# Redesigning a minibinder against an HTH cro/C1-type domain protein, round by round

The target is an HTH cro/C1-type domain-containing protein from Bacillota.

Target sequence: MNQTFGAFVRQKRMALGISLRGLAARLGLSPVYMSIIETDRKPAPAKEHLDRLAEELHLSKEERELFLDLAAASQKMKVPADLPEYIMERDIVRAALRTAKEVDATDEEWQEFIDRITKRTSKNRRDGP

Starting minibinder: NEEMEFKKRLVKKYGKEIRRRAKKHPNAEKEIEIFIQILEENVELYTVEDAKDLLEYMMKLVQ

Predicted structure:
């Protein structure tokens, strides 16, 4: 990753034309704490604040995924915040991850998996008028 | 460049005064010093308005 969590937040905020004080107020945070976040002086905040921040920054799905990856990286490579509950609730997911790690599954193998489940989901959808 | 020099002077001037007043607030002095250092070290990342807002916020803390 070439970009930090703080830099991502600052750049997105500035693109929206929101002042540092304005964003802090929307989150119920002090301007100084917001400055600490944007300068990477502390790791990214906990999930509740991350979810609120993503909403206030109007992140697209892809931007939100990057945002959560950057947050996890700032927190000593924690799992991105949208994944832990899914992983911990599902034994089969943890088994798959451990198996993939053990056999050193390739990016192509992972992409084939992604394509298969995405294609199944698209075929099962019913479009309304 | 001229805006950058203005920001640096603004932060230096008010940072000095905020530090001076912070000595009367021993419970907050260490945190205020940290905040001023962050602002001084990252001056290029703030707009003039954001820097003013941060300095005003800190000045209120040390009134």
């Amino acid at each position: 990753m070439n970009q930090t969590f703080g830099a991502f937040v600052r750049q997105k905020r500035m693109a929206l034309g929101i002042s540092l004080r304005g964003l802090a107020a929307r989150l119920g945070l002090s301007p100084v704490y917001m400055s600490i976040i944007e300068t990477d002086r502390k790791p990214a905040p906990a999930k509740e604040h991350l979810d609120r921040l993503a909403e206030e920054l109007h992140l697209s799905k892809e931007e939100r995924e990057l945002f959560l990856d950057l947050a996890a990286a700032s927190q000593k490579m924690k799992v991105p915040a949208d994944l832990p509950e899914y992983i911990m609730e599902r034994d089969i997911v943890r088994a798959a991850l451990r198996t993939a790690k053990e056999v050193d599954a390739t990016d192509e193998e992972w992409q084939e998996f992604i394509d298969r489940i995405t294609k199944r989901t698209s075929k099962n959808r019913r479009d309304g008028p | 460049n001229e805006e950058m020099e203005f920001k640096k002077r603004l932060v230096k001037k008010y940072g000095k005064e905020i530090r001076r007043r912070a000595k009367k607030h021993p419970n907050a002095e260490k945190e205020i010093e940290i905040f001023i250092q962050i602002l001084e070290e990252n001056v290029e990342l703030y707009t003039v308005e954001d820097a003013k807002d941060l300095l005003e916020y800190m000045m209120k803390l040390v009134q």

Every structure and every outcome described here was computed, not measured in a laboratory.

## Round 1: positions 34 and 43

The first round put methionine in place of Ile34, on the binder's second helix, and proline in place of Val43, in the loop that follows. Neither original residue held a steady contact with the target. The modelled interface deteriorated, so both mutations were dropped. No trustworthy placement came out for the variant, which leaves its contacts unknown. Proline stiffens a backbone, and that may have disturbed the loop, though the two changes were not separated.

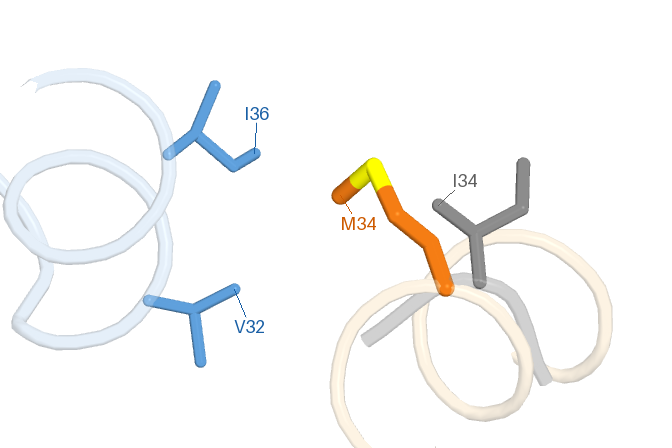
Methionine in place of Ile34, laid onto the earlier design's pose, near target Val32 and Ile36; the old side chain is gray, the new one orange and the target blue. Throughout, dashed lines are the polar contacts of just the one model drawn; the discussion ignores those that don't recur across predictions.

## Round 2: positions 42 and 53

Next came leucine in place of Asn42, in the loop, and asparagine in place of Asp53, on the third helix. Asn42 had rested against the target's Thr39, while Asp53 had formed a salt bridge with the target's Arg21. The pair was inferior by the score, and the starting design stayed the running best. The new contacts could not be modelled with confidence. Asparagine has no negative charge to offer Arg21, which probably contributed.

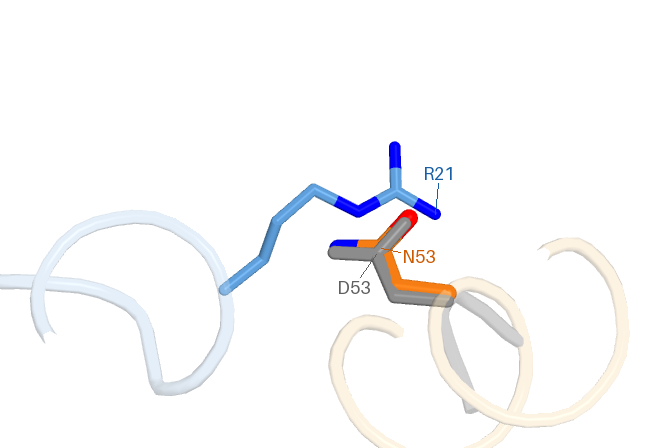
Asparagine in place of Asp53, beside target Arg21.

## Round 3: positions 54 and 57

Two neighbors on the third helix changed: phenylalanine in place of Leu54 and arginine in place of Tyr57. Leu54 had been in contact with the target's Pro31, Val32 and Ser35, and Tyr57 with Ser30, Pro31 and Val32. The modelled interaction got weaker, and neither mutation was kept. The model was unsure where the variant sat. One likely factor is that arginine brings a charge and no aromatic ring to a mostly nonpolar patch.

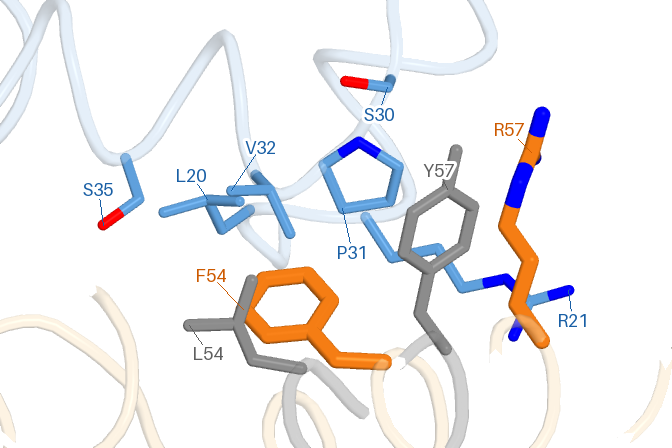
Phenylalanine in place of Leu54 and arginine in place of Tyr57, with target Leu20, Arg21, Ser30, Pro31, Val32 and Ser35.

## Round 4: positions 38 and 57

This round placed arginine at Ile38, on the second helix, and tryptophan at Tyr57. Ile38 had touched the target's Ile36, Thr39 and Arg41; Tyr57 had its contacts with Ser30, Pro31 and Val32. By the score the variant was inferior to the running best, which stood unchanged. Its pose was too uncertain to read. Arginine at 38 would bring a positive charge close to the target's own Arg41, a plausible source of repulsion.

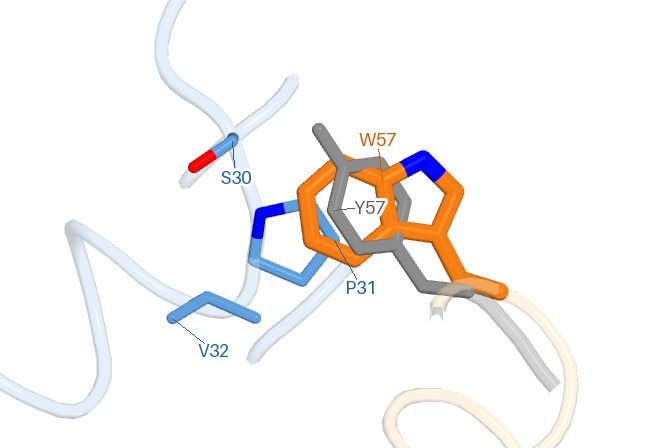
Tryptophan in place of Tyr57, laid onto the earlier design's pose, near target Ser30, Pro31 and Val32.

## Round 5: positions 35 and 47

Isoleucine went in for Phe35, on the second helix, and for Thr47, in the loop. Phe35 had pressed against the target's Val32 and Ile36, whereas Thr47 had only a marginal contact with Met14. The modelled interface deteriorated, and the starting residues remained. With no reliable pose for the variant, the cause is open: isoleucine is hydrophobic too, so lost greasiness at 35 does not explain the result.

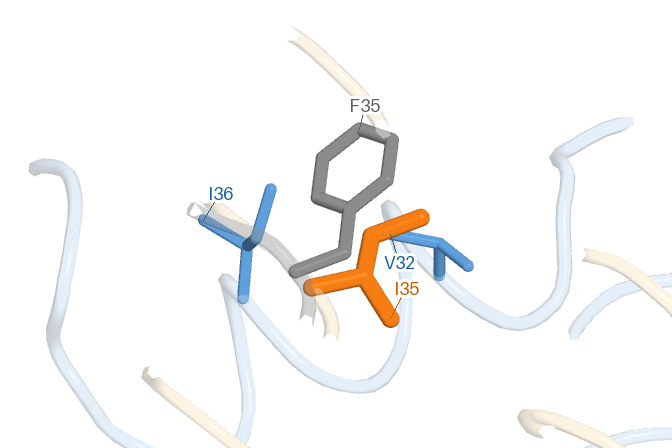
Isoleucine in place of Phe35, laid onto the earlier design's pose, near target Val32 and Ile36.

## Round 6: positions 34 and 35

Methionine in place of Ile34 returned, now beside valine in place of Phe35. As before, Ile34 had no steady partner, and Phe35 lay against Val32 and Ile36. This time the modelled interface improved, and both mutations were carried forward.

Met34 now reached the target's Ile36, and Val35 kept both of Phe35's contacts. Elsewhere, the binder's Leu54 gained the target's Leu20, while Asn42 lost Thr39 and Tyr46 kept only its hydrogen bond to Ser35. Perhaps the flexible methionine makes up for the smaller valine, but the pair was scored only together.

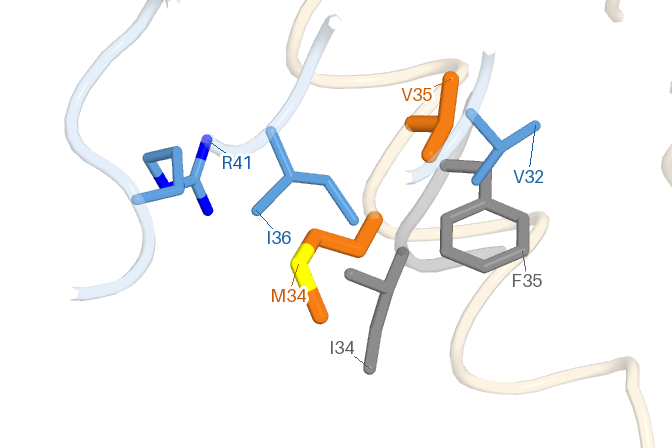
Methionine in place of Ile34 and valine in place of Phe35, with target Val32, Ile36 and Arg41.

## Round 7: positions 31 and 45

Alanine replaced Glu31, on the second helix, and isoleucine replaced Leu45, in the loop. In the running best, Glu31 lay against the target's Val32 and Leu45 against Arg10. The modelled interaction became much weaker, so Glu31 and Leu45 stayed. No confident contacts emerged for the newcomers. Alanine loses both the length and the charge of glutamate, which may matter here; isoleucine is a far milder change.

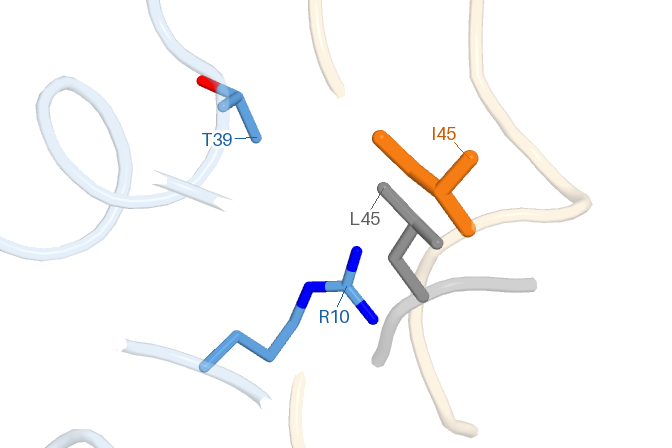
Isoleucine in place of Leu45, near target Arg10 and Thr39.

## Round 8: positions 31 and 46

Here leucine took the place of Glu31, which touched Val32, and glutamine the place of Tyr46, the loop residue hydrogen-bonded to the target's Ser35. The variant was far inferior by the score and was set aside. Its binding pose was not resolved with any certainty. Leucine removes the charge at 31 and glutamine the aromatic ring at 46; either loss could have hurt.

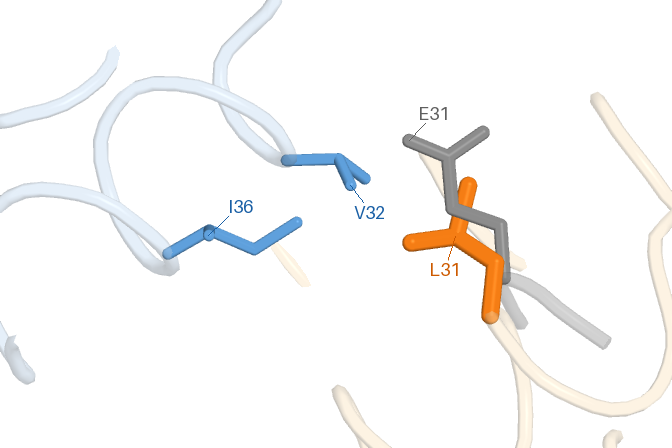
Leucine in place of Glu31, near target Val32 and Ile36.

## Round 9: positions 46 and 49

Lysine was tried in place of Tyr46, again giving up the residue that bonded to Ser35, along with methionine in place of Glu49, at the start of the third helix. Glu49 had just a marginal contact with the target's Ser19. The modelled interface deteriorated sharply, and the running best held. The prediction gave no dependable new contacts. Lysine can still form hydrogen bonds but has no ring, so the loss of tyrosine's aromatic face is a reasonable suspect.

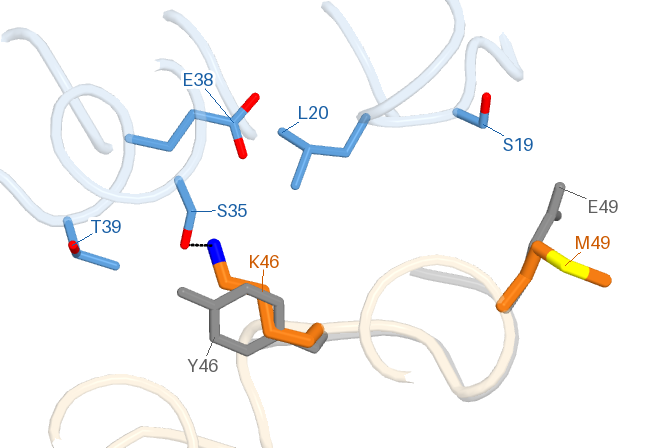
Lysine in place of Tyr46 and methionine in place of Glu49, with target Ser19, Leu20, Ser35, Glu38 and Thr39.

## Round 10: positions 45 and 46

Phenylalanine went into two adjacent loop positions, replacing Leu45, which touched Arg10, and Tyr46, with its hydrogen bond to Ser35. The modelled interaction was much weaker, and neither mutation survived. Where the new rings would sit is unclear. Phenylalanine at 46 keeps the ring but lacks the hydroxyl, so its side chain cannot hydrogen-bond to Ser35. That may be part of the cost, alongside the bulkier residue at 45.

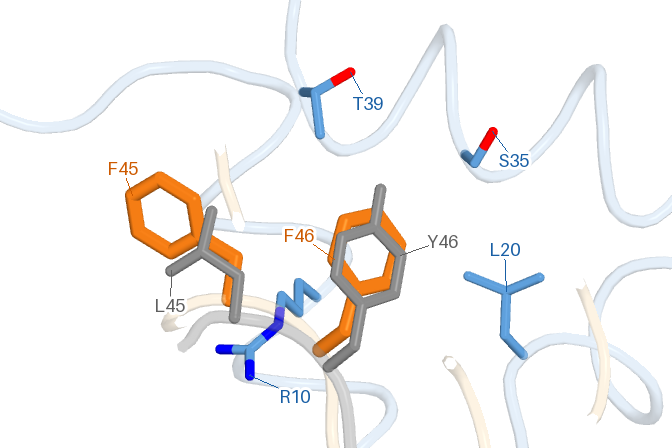
Phenylalanine in place of Leu45 and of Tyr46, with target Arg10, Leu20, Ser35 and Thr39.

## Round 11: positions 31 and 57

Two conservative mutations were paired: aspartate in place of Glu31, which touched Val32, and phenylalanine in place of Tyr57, which lay against Ser30, Pro31 and Val32. By the score the result was far inferior, and both original residues stayed. The variant's pose could not be trusted. Aspartate keeps the charge on a shorter side chain, and phenylalanine keeps the ring without the hydroxyl, so reach at 31 or polarity at 57 may be what counted.

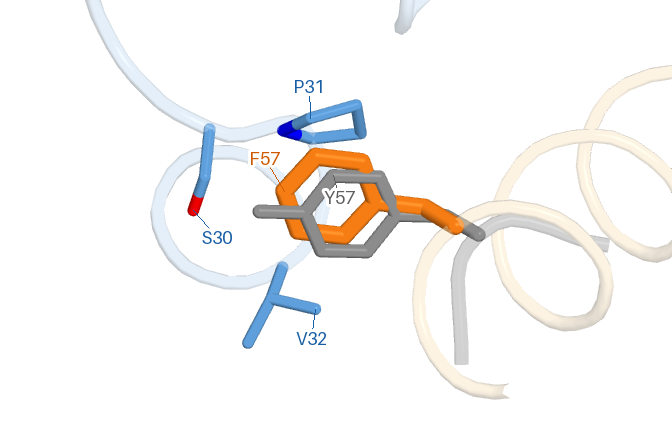
Phenylalanine in place of Tyr57, near target Ser30, Pro31 and Val32.

## Round 12: positions 45 and 53

Phenylalanine was tried again in place of Leu45, the neighbor of Arg10, this time with glutamate in place of Asp53, which held its salt bridge to Arg21. The modelled interface became far worse, and the pair was rejected. No clear arrangement was predicted. Glutamate has the right charge for Arg21 but is longer, so a poorer fit is possible; the larger residue at 45 is an equally open explanation.

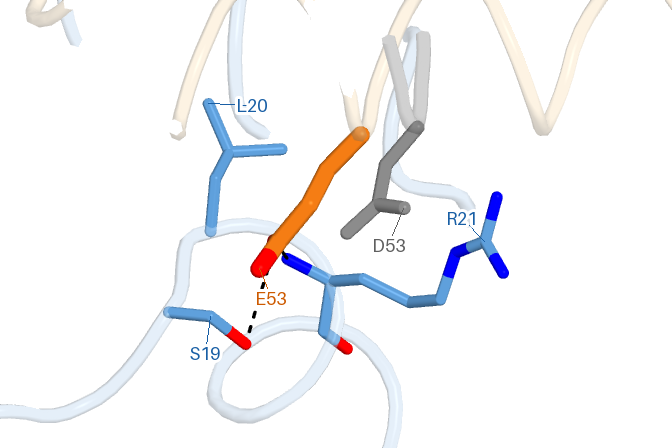
Glutamate in place of Asp53, near target Ser19, Leu20 and Arg21.

## Round 13: positions 2 and 8

Attention moved to the first helix, with lysine in place of Glu2 and arginine in place of Lys8. Neither original residue had a steady contact with the target. The variant was superior by the score, and both mutations joined the running best. Lys2 and Arg8 made no steady contacts either. The one listed gain was distant, with the binder's Met34 now touching the target's Arg41. The contacts do not explain how the first helix brought about the improvement.

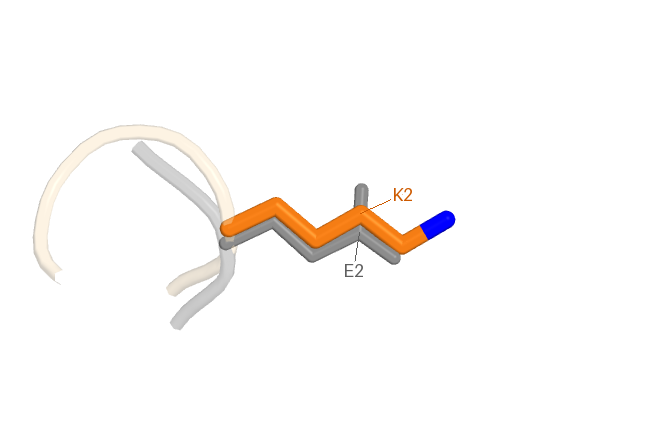
Lysine in place of Glu2, with no target residue close enough to be drawn.

## Round 14: positions 49 and 56

Threonine replaced Glu49, whose link to Ser19 was slight, and tyrosine replaced Glu56, which had no steady contact. Both lie on the third helix. The modelled interaction weakened, and the two glutamates were retained. This pose was clear enough to read, and neither Thr49 nor Tyr56 found a steady partner on the target. The contacts offer little explanation beyond that; two negative charges were lost, but what they contributed is not visible.

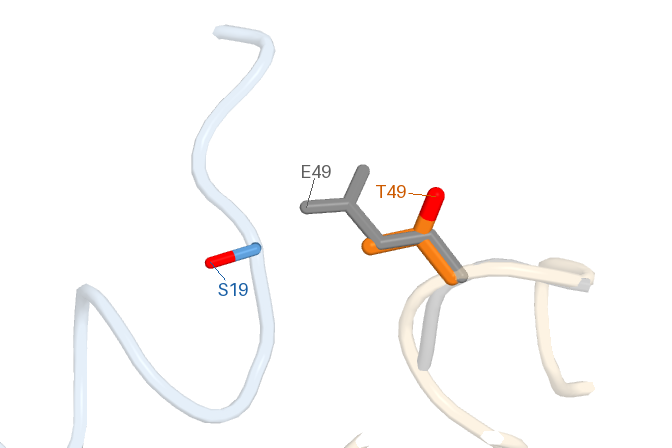
Threonine in place of Glu49, near target Ser19.

## Round 15: positions 38 and 46

Leucine took over from Ile38, which touched Ile36, Thr39 and Arg41, and asparagine from Tyr46, with its hydrogen bond to Ser35. The modelled interface deteriorated badly, leaving the running best as it was. The new contacts were again too uncertain to describe. Leucine and isoleucine are equal in size and similarly hydrophobic, so the loss of tyrosine's ring looks like the more drastic change, though this round cannot prove it.

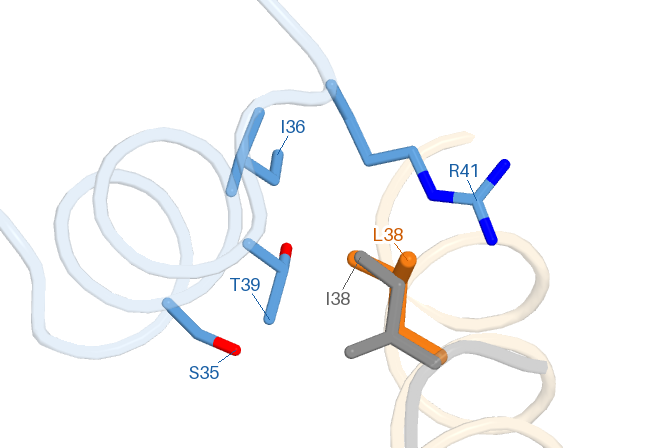
Leucine in place of Ile38, with target Ser35, Ile36, Thr39 and Arg41.

## Round 16: positions 45 and 54

Methionine replaced Leu45, which touched Arg10, and phenylalanine replaced Leu54, which by now met Leu20, Pro31, Val32 and Ser35. The variant scored far below the running best and was discarded. Its placement on the target was not settled. Leu54 already touched four target residues, so a bulkier ring may not have fitted there, but the change at 45 clouds the picture.

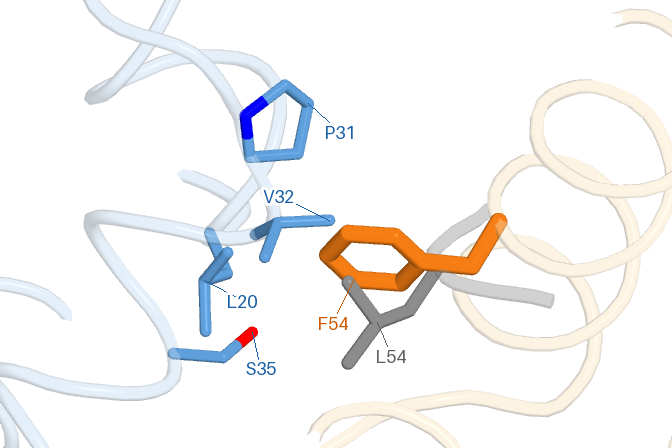
Phenylalanine in place of Leu54, with target Leu20, Pro31, Val32 and Ser35.

## Round 17: positions 38 and 42

Threonine went in for Ile38, which lay against Ile36, Thr39 and Arg41, and glycine for Asn42, which had only a faint contact with Arg41. The modelled interaction got stronger, and both mutations were carried forward.

Thr38 still touched Thr39 and now hydrogen-bonded to Arg41, while Gly42 had no steady contact. Met34 gained the target's Lys42, and Leu45 lost Arg10. A polar side chain beside Arg41 is a sensible reason for the gain, though the glycine may share in it.

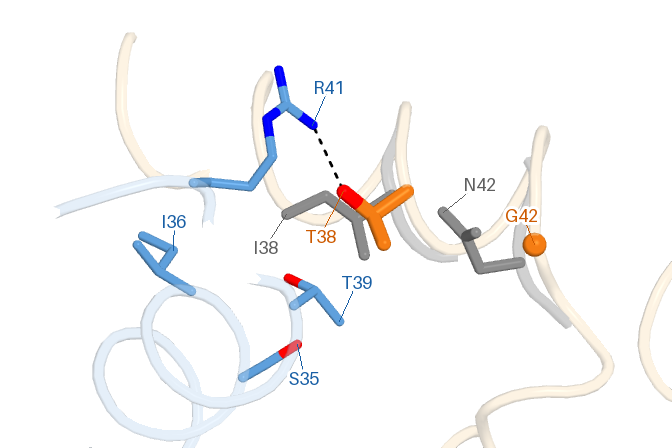
Threonine in place of Ile38 and glycine in place of Asn42, with target Ser35, Ile36, Thr39 and Arg41.

## Round 18: positions 28 and 38

Valine replaced Ala28, a second-helix residue without a steady contact, and isoleucine came back in place of Thr38, which touched Thr39 and hydrogen-bonded to Arg41. By the score this was far inferior, and Thr38 and Ala28 stayed. Ile38 touched Thr39 and Arg41 but could not hydrogen-bond through its side chain. The binder's Glu41 gained a salt bridge with Arg41, and Met34 lost Lys42. The lost hydrogen bond may matter, yet Val28 changed too.

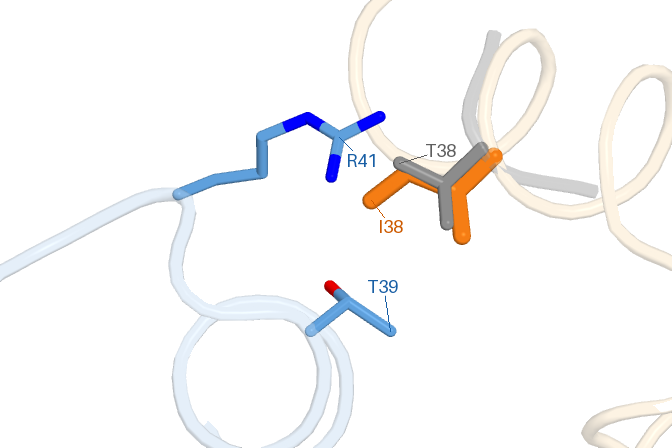
Isoleucine in place of Thr38, near target Thr39 and Arg41.

## Round 19: positions 6 and 38

Isoleucine was put in place of Thr38 once more, now with glutamate in place of Phe6, a first-helix residue that had no steady contact with the target. The modelled interface was far worse, and the running best kept Thr38 and Phe6. Ile38 recovered its contacts with Ile36, Thr39 and Arg41, and Glu6 touched nothing steadily. More hydrophobic contact evidently did not rescue the score; losing the hydrogen bond to Arg41 is one possible reason, and the change at 6 another.

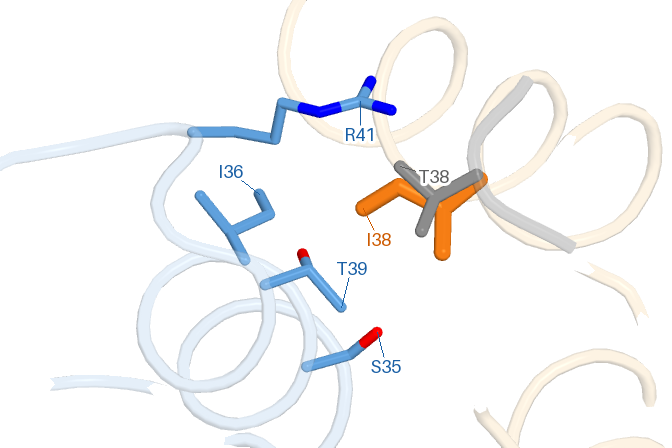
Isoleucine in place of Thr38, with target Ser35, Ile36, Thr39 and Arg41.

## What this target wants from a binder

The overall best was the design from round 17, predicted to be far better than the start. It carries lysine at 2, arginine at 8, methionine at 34, valine at 35, threonine at 38 and glycine at 42.

Final minibinder: NKEMEFKRRLVKKYGKEIRRRAKKHPNAEKEIEMVIQTLEEGVELYTVEDAKDLLEYMMKLVQ

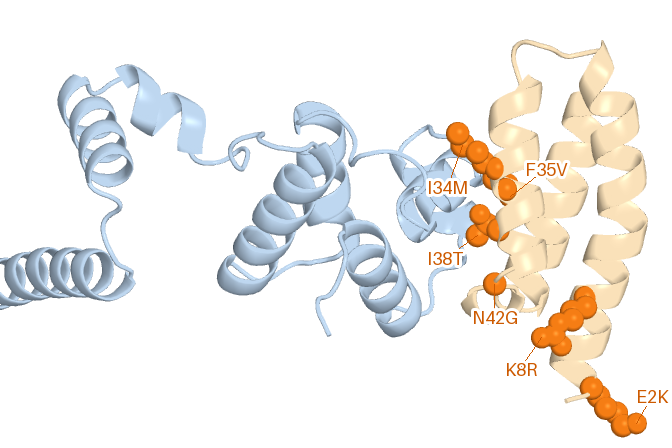
The whole final complex, with the target in pale blue, the binder in pale orange and the side chains that differ from the start as orange spheres.

The predictions favor hydrophobic side chains against the target's Val32 and Ile36. Met34 and Val35 did well there as a pair, but methionine at 34 alongside proline at 43 did not. On the third helix, Leu54 and Tyr57 cover Leu20, Ser30, Pro31 and Val32. Phenylalanine at 54, and arginine, tryptophan or phenylalanine at 57, all came in losing pairs, so keeping the originals is the safer bet.

Charge matters around this patch. Asp53 pairs with the target's Arg21 and Asp50 with Arg13; neither asparagine nor glutamate at 53 was in a successful pair. Glu31 forms a salt bridge with Lys42 in the final model, and alanine, leucine and aspartate there all belonged to much weaker variants. Near Arg41, a small polar residue such as Thr38 is favored over isoleucine, and arginine is best avoided.

In the loop, Tyr46 offers both a ring and a hydrogen bond to Ser35, and none of its four replacements was in a winning pair. Leu45 is also best left alone, although its contact with Arg10 proved dispensable. Finally, the first-helix changes helped without touching the target, a reminder that contacts do not account for every predicted gain. Since every round changed two residues, all these lessons are leanings, not proofs.